The starting design is a 91-residue minibinder that lays its first two helices against a largely hydrophobic, helical surface of a DUF3077 domain-containing protein from Pseudomonas.

Target sequence: MKGLDNECLLANLTETLASADAMVSDLAFDLEGSRRHVAQGIQQLIELSSLLANRVLDNVEPRQ

Starting binder sequence: SIPRALTSVFIETLRVLVEAGDPEASHEYVSALVNFIGLLMRHGETDFAELLAERLKELVEEYGEEFDEDAEDGYASAEEILERIEEALAQ

Predicted structure:
């Protein structure tokens, strides 16, 4: 049941990423200099993670 | 710790993308992780960079056959990805 496990795993991942995005956005707002740049890089990675996870979900759930 | 938690999230994200069999997605994410490792090194977060790089190398080796199969379609091979990780750490 790899397809079903992947779909459930991807759905859980996207929910976790949304929570992390909110937390890192709050943190980045209060940071300065190098730490702000690192936090912004983390935020960009989380947003990319969400984008790619959604794209892969479309491949796993074709035709709807 | 924050670096450990984020590393786990990022590495498990990549694992999911590789398992899904979408090389465009997985290789785009690999490139983003390598770039982030370089960013961490440039900003003095060397412990975080080394942890993430170690976990990324482990995953690339674990899925070496999948990455090398993708290389037949023009994506970076597992060996090329490992080299790029080392280059990012050398910044």
């Amino acid at each position: 049941m790899k397809g079903l496990d992947n779909e459930c795993l991807l759905a859980n991942l996207t929910e976790t990423l949304a929570s992390a995005d909110a937390m890192v956005s709050d943190l980045a707002f209060d940071l300065e200099g190098s730490r702000r740049h690192v936090a912004q890089g983390i935020q960009q990675l989380i947003e990319l993670s969400s984008l790619l996870a959604n794209r892969v979900l479309d491949n796993v759930e074709p035709r709807q | 710790s924050i670096p450990r938690a984020l590393t786990s999230v990022f590495i498990e994200t990549l694992r999911v993308l590789v398992e899904a069999g979408d090389p465009e997605a997985s290789h785009e994410y690999v490139s983003a992780l390598v770039n982030f490792i370089g960013l961490l090194m440039r900003h003095g977060e060397t412990d975080f960079a080394e942890l993430l790089a170690e976990r990324l190398k482990e995953l690339v080796e674990e899925y070496g056959e999948e990455f090398d199969e993708d290389a037949e379609d023009g994506y970076a091979s597992a060996e090329e990805i490992l080299e790029r990780i080392e280059e990012a750490l050398a910044q």

All structures and binding effects described here are computed; none has been measured.

From the binder's first helix, Leu6, Phe10 and Leu17 cover target Ile42, Leu45, Leu52 and Val56. Its second helix follows the same stretch, from Glu28 beside target Leu52 to His43 beside target Ser34. Each variant is made from, and compared with, the best design so far, called the working design.

What happens with I2M and F36A? Binder Ile2 has no stable contact, while Phe36 rests on target Gly41, Ile42 and Leu45.

Prediction: The variant ranks about level, and the working design stays. Met2 grazes target Leu27, and Ala36 only brushes target Leu45. Binder Phe48 replaces Leu6 against target Ile42, so repacking may offset the missing ring.

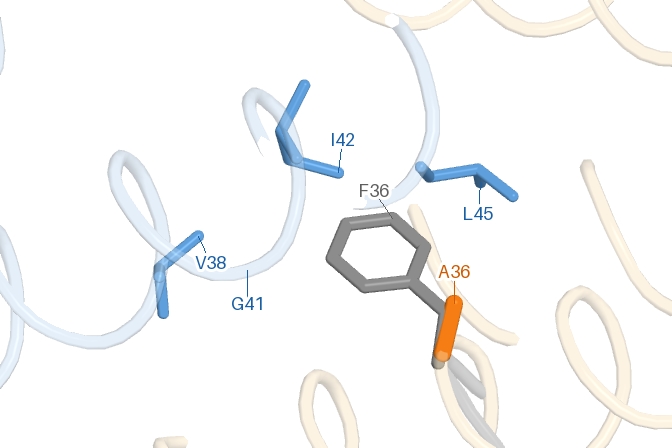
F36A beside target Gly41, Ile42 and Leu45, with the old side chain gray, the new one orange and target residues blue. Throughout, dashed lines are the polar contacts of just the one model drawn; only those that persist from model to model count as bonds in the text.

How do F36W and L39Y fare? In the binder's second helix, Phe36 covers the patch around target Gly41, and Leu39 touches target Val38.

Prediction: This pair ranks lower, and no reliable pose emerges. Two enlarged side chains a turn apart may crowd the interface.

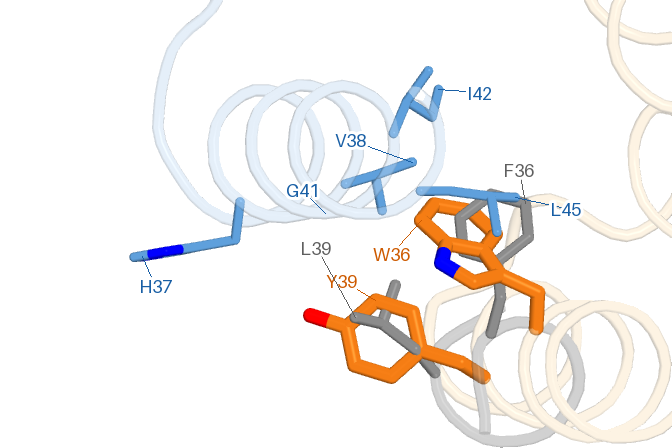
F36W and L39Y with target Val38, Gly41, Ile42 and Leu45.

What about E19L with A32L? Binder Glu19 has no steady partner, and Ala32 lightly touches target Leu45 and Leu48.

Prediction: The calculation strongly disfavors the variant and cannot place it with confidence. Leucine may be too large at position 32, though no contacts confirm this.

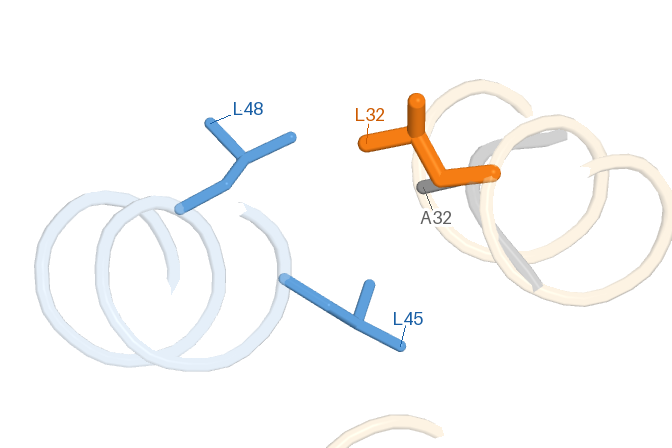
A32L beside target Leu45 and Leu48.

Where does V16A with L39F rank? Val16, in the binder's first helix, lies against target Leu9 and Leu10, while Leu39 meets target Val38.

Prediction: It ranks higher, and both swaps enter the working design. Ala16 still touches target Leu10 and makes a backbone hydrogen bond with target Asn6, while Phe39 spans target Val38 and Gly41. Alanine may allow a closer approach, and a flat ring suits the opening over a glycine, but the credit cannot be divided.

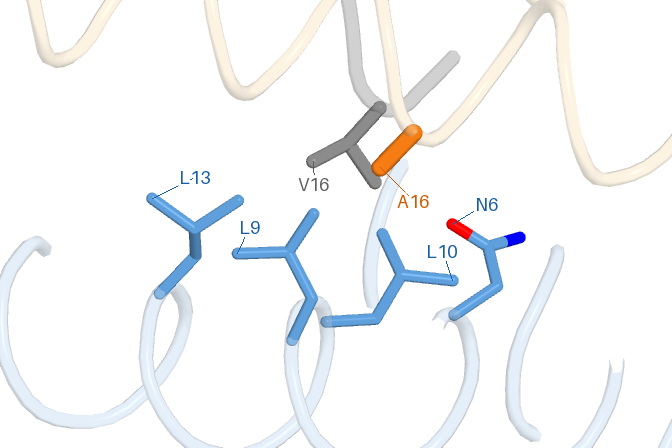
V16A among target Asn6, Leu9, Leu10 and Leu13.

What follows from E19D and F39P? Binder Glu19 grazes target Asn6, and Phe39 covers target Val38 and Gly41.

Prediction: The result is far inferior by the score. Asp19 keeps the faint contact, but Pro39 holds none. Proline probably costs both the ring's packing and the regularity of the second helix.

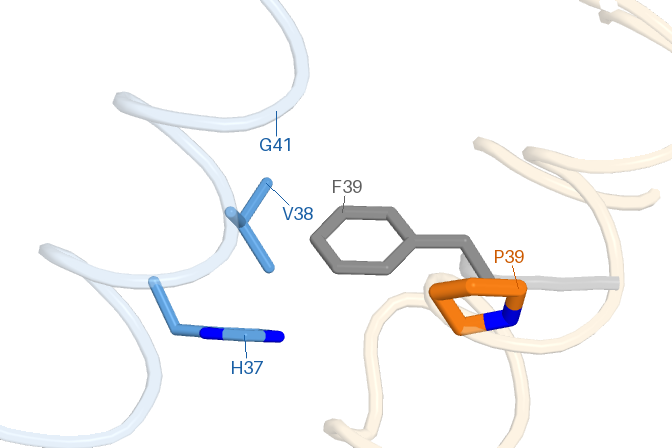
F39P near target His37, Val38 and Gly41.

How do E24I and A25R compare? Early in the binder's second helix, Glu24 brushes target Arg55, and Ala25 skims target Leu52, Arg55 and Val56.

Prediction: They are disfavored by the calculation. Ile24 finds no lasting contact. Arg25 reaches target Leu52 but sits near target Arg55, which loses the salt bridge it makes with binder Glu28 in the working design. Repulsion between positive charges is a likely cause.

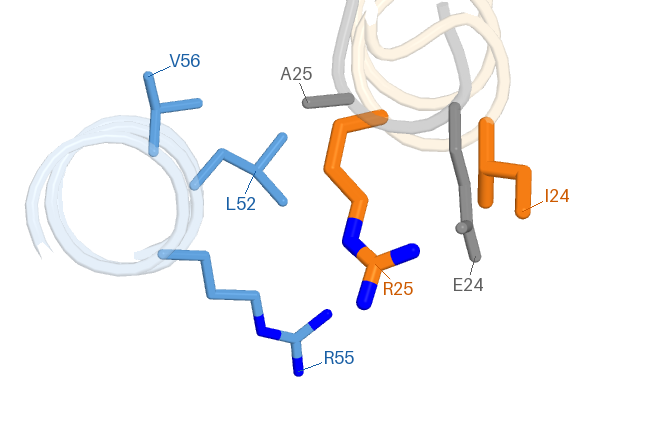
A25R and E24I with target Leu52, Arg55 and Val56.

What is the effect of T13M with A16Y? Binder Thr13 touches target Ser49, and Ala16 sits against target Asn6 and Leu10.

Prediction: The variant ranks far lower. Met13 spreads over target Leu13, Ser49, Leu52 and Ala53, while Tyr16 meets target Leu13 and loses the backbone hydrogen bond. Despite the extra contacts, the combined bulk may displace the first helix.

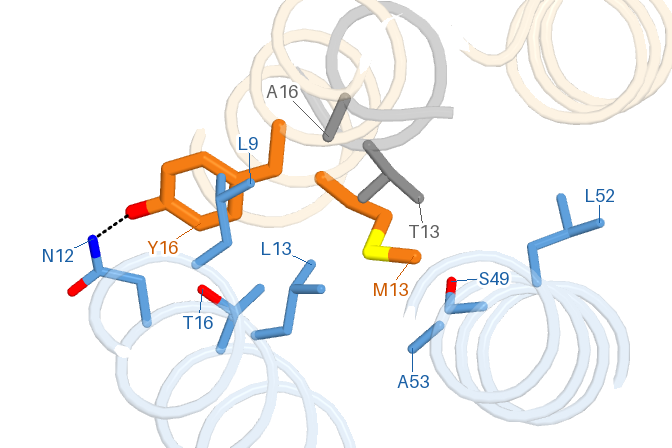
T13M and A16Y with target Leu13, Ser49, Leu52 and Ala53.

And F10P with A16L? Binder Phe10 lies on target Leu45 and Ile46, and Ala16 adjoins target Asn6 and Leu10.

Prediction: By the score this pair is far inferior, and its pose is uncertain. Proline removes an aromatic contact and may distort the first helix, while leucine may crowd position 16.

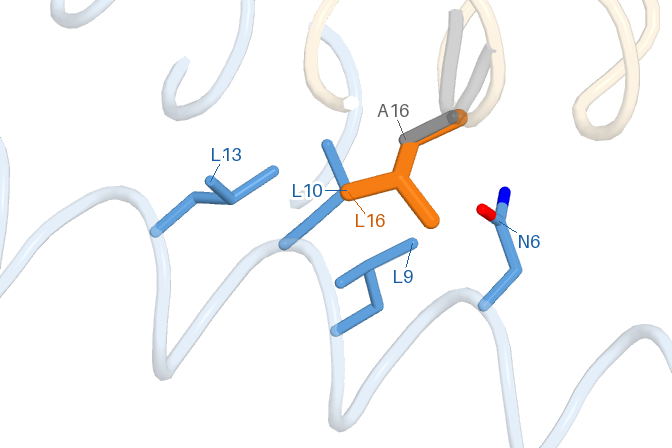
A16L overlaid on the earlier design's pose, near target Asn6, Leu9, Leu10 and Leu13.

What does A16Y do alone? It replaces the binder alanine that touches target Leu10 and shares a backbone hydrogen bond with target Asn6.

Prediction: It ranks lower. Tyr16 reaches target Leu10, Ala53 and Val56, but the hydrogen bond is gone. This isolated swap suggests that a close fit here matters more than reach.

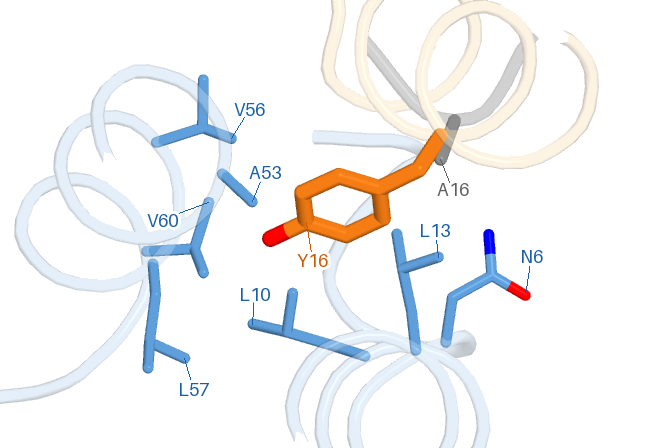
A16Y among target Asn6, Leu10, Ala53 and Val56.

How does E28D with Y29F come out? Binder Glu28 forms a salt bridge with target Arg55. Tyr29 lies across target Leu45, Leu48, Ser49 and Leu52, hydrogen bonding to the serine.

Prediction: The pair is heavily disfavored by the calculation. Phe29 keeps the packing without the hydrogen bond, and Asp28 loses the salt bridge. The shorter acid probably cannot reach the arginine, though neither swap is tested alone.

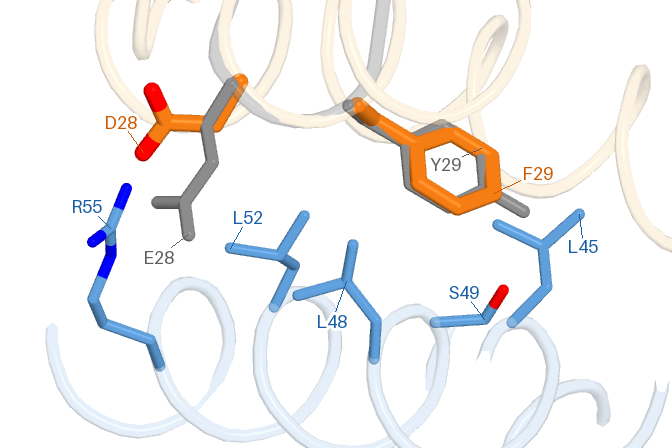
Y29F and E28D with target Leu45, Ser49, Leu52 and Arg55.

What comes of L6S and F10N? Binder Leu6 rests on target Ile42, and Phe10 on target Leu45 and Ile46.

Prediction: The variant ranks much lower and has no dependable pose. Small polar side chains are presumably poor partners for this hydrophobic patch.

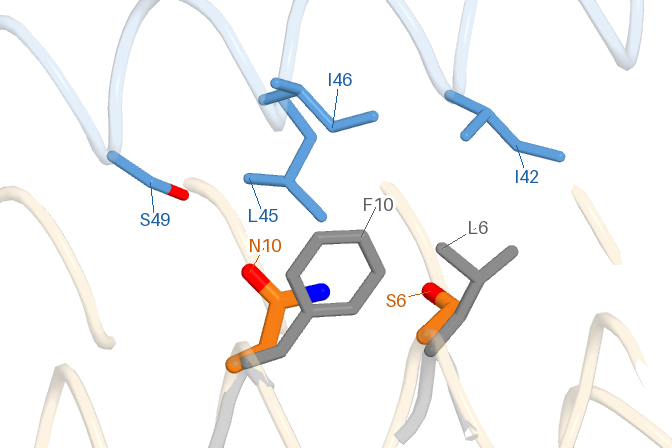
F10N and L6S overlaid on the earlier design's pose, beside target Ile42, Leu45 and Ile46.

Where does Y29L stand? Binder Tyr29 covers target Leu45, Leu48 and Leu52 and hydrogen bonds to target Ser49.

Prediction: It is superior by the score and joins the working design. Leu29 only skims target Leu45, Ser49 and Leu52, so its own contacts do not explain the gain. Elsewhere, binder Ala25, Phe39 and Phe48 pick up target Leu52, His37 and Ile42, respectively, while Thr13 leaves target Ser49. Removing the ring may let the helices settle better.

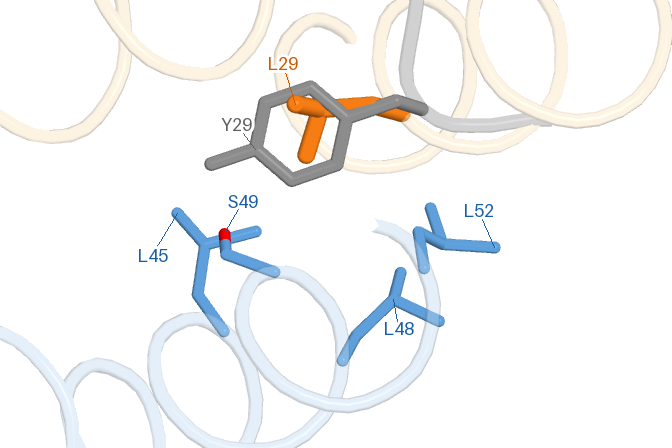
Y29L beside target Leu45, Leu48, Ser49 and Leu52.

What results from E19Q and A32Y? Binder Glu19 just reaches target Asn6, as Ala32 does target Leu45 and Leu48.

Prediction: The calculation disfavors them by a wide margin. Gln19 still grazes target Asn6, and Tyr32 leans on target Leu48. These contacts leave the drop unexplained, although crowding at position 32 would also fit the A32L variant.

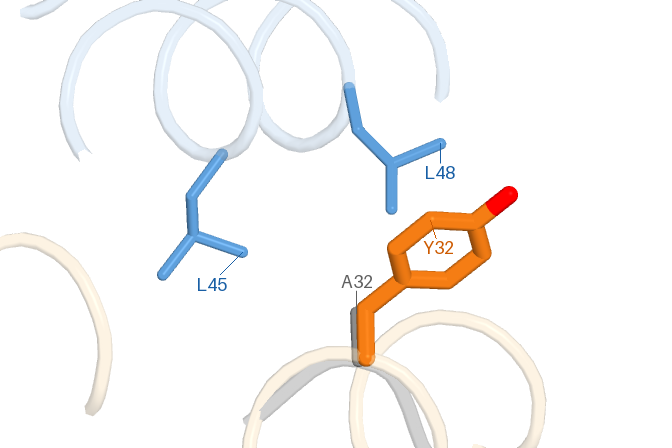
A32Y with target Leu45 and Leu48.

How do A16V and Y63N perform? Binder Ala16 contacts target Asn6 and Leu10, while Tyr63, in the third helix, has no regular target partner.

Prediction: They rank far lower. Val16 touches target Asn6, Leu9, Leu10 and Leu13 but lacks the backbone hydrogen bond. Its branching may hold the helix away, and losing Tyr63 could separately unsettle the binder's fold.

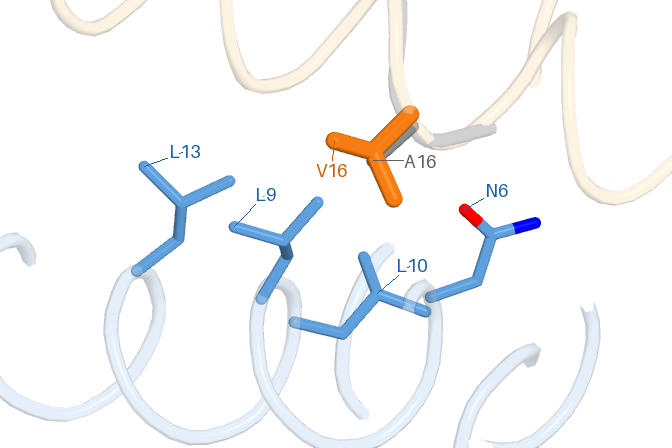
A16V near target Asn6, Leu9, Leu10 and Leu13.

What about I2M with V9L? In the binder's first helix, Ile2 holds no steady contact, and Val9 touches target Leu17.

Prediction: The calculation favors the pair, and both pass into the working design. Met2 settles on target Leu27, and Leu9 covers target Thr16 and Leu17. Longer hydrophobic side chains seem to extend the interface, although their separate shares are unknown.

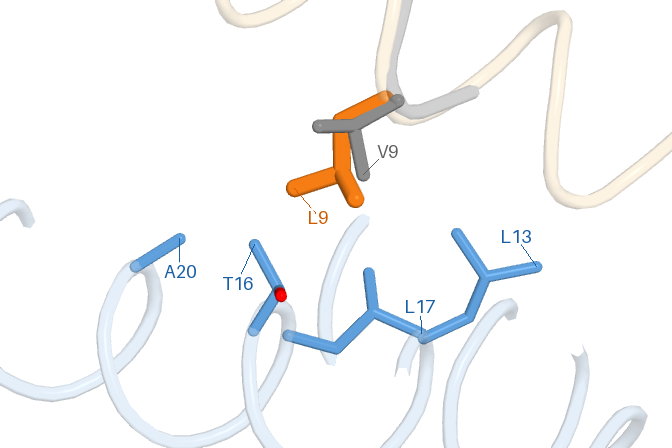
V9L with target Leu13, Thr16, Leu17 and Ala20.

How do F10N and E28F fare? Binder Phe10 covers target Leu45 and Ile46, while Glu28 touches target Leu52 and pairs with target Arg55.

Prediction: The variant is far inferior by the score, with no trustworthy pose. Giving up both a hydrophobic contact and a charge pair is the probable reason.

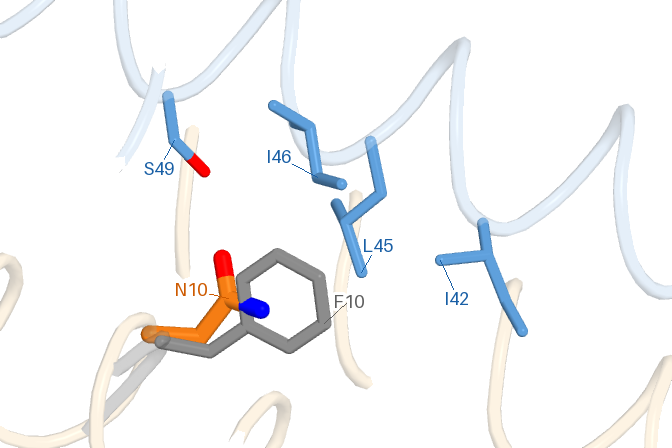
F10N overlaid on the earlier design's pose, near target Ile42, Leu45 and Ile46.

The best design overall carries I2M, V9L, V16A, Y29L and L39F. It ranks far higher than the start, and its interface is predicted with confidence.

Final binder sequence: SMPRALTSLFIETLRALVEAGDPEASHELVSALVNFIGFLMRHGETDFAELLAERLKELVEEYGEEFDEDAEDGYASAEEILERIEEALAQ

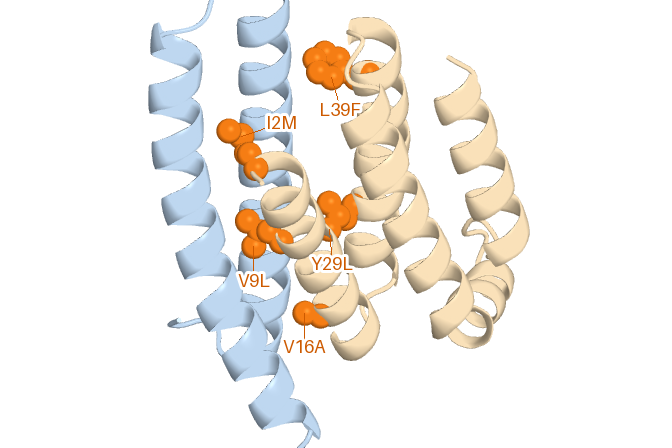
The final complex, with the target pale blue, the binder pale orange and side chains that differ from the start as orange spheres.

Against this target, the predictions favor broad hydrophobic coverage. Binder Leu6, Phe10, Leu33, Phe36 and Phe48 cover the patch formed by target Ile42, Leu45 and Ile46, although one variant loses Phe36 without a net cost. Binder Phe39 lays a ring over target Val38 and Gly41, and binder Leu17 meets target Leu52 and Val56. Long nonpolar side chains at binder positions 2 and 9 extend the coverage to target Leu27, Thr16 and Leu17.

They also favor a small alanine at binder position 16, leucine over tyrosine at 29, and a glutamate at 28 that can reach target Arg55. Judging mostly from paired swaps, the things to avoid are bulk at binder positions 16 and 32, polar residues at 6 and 10, proline within the contact helices, and positive charge beside target Arg55.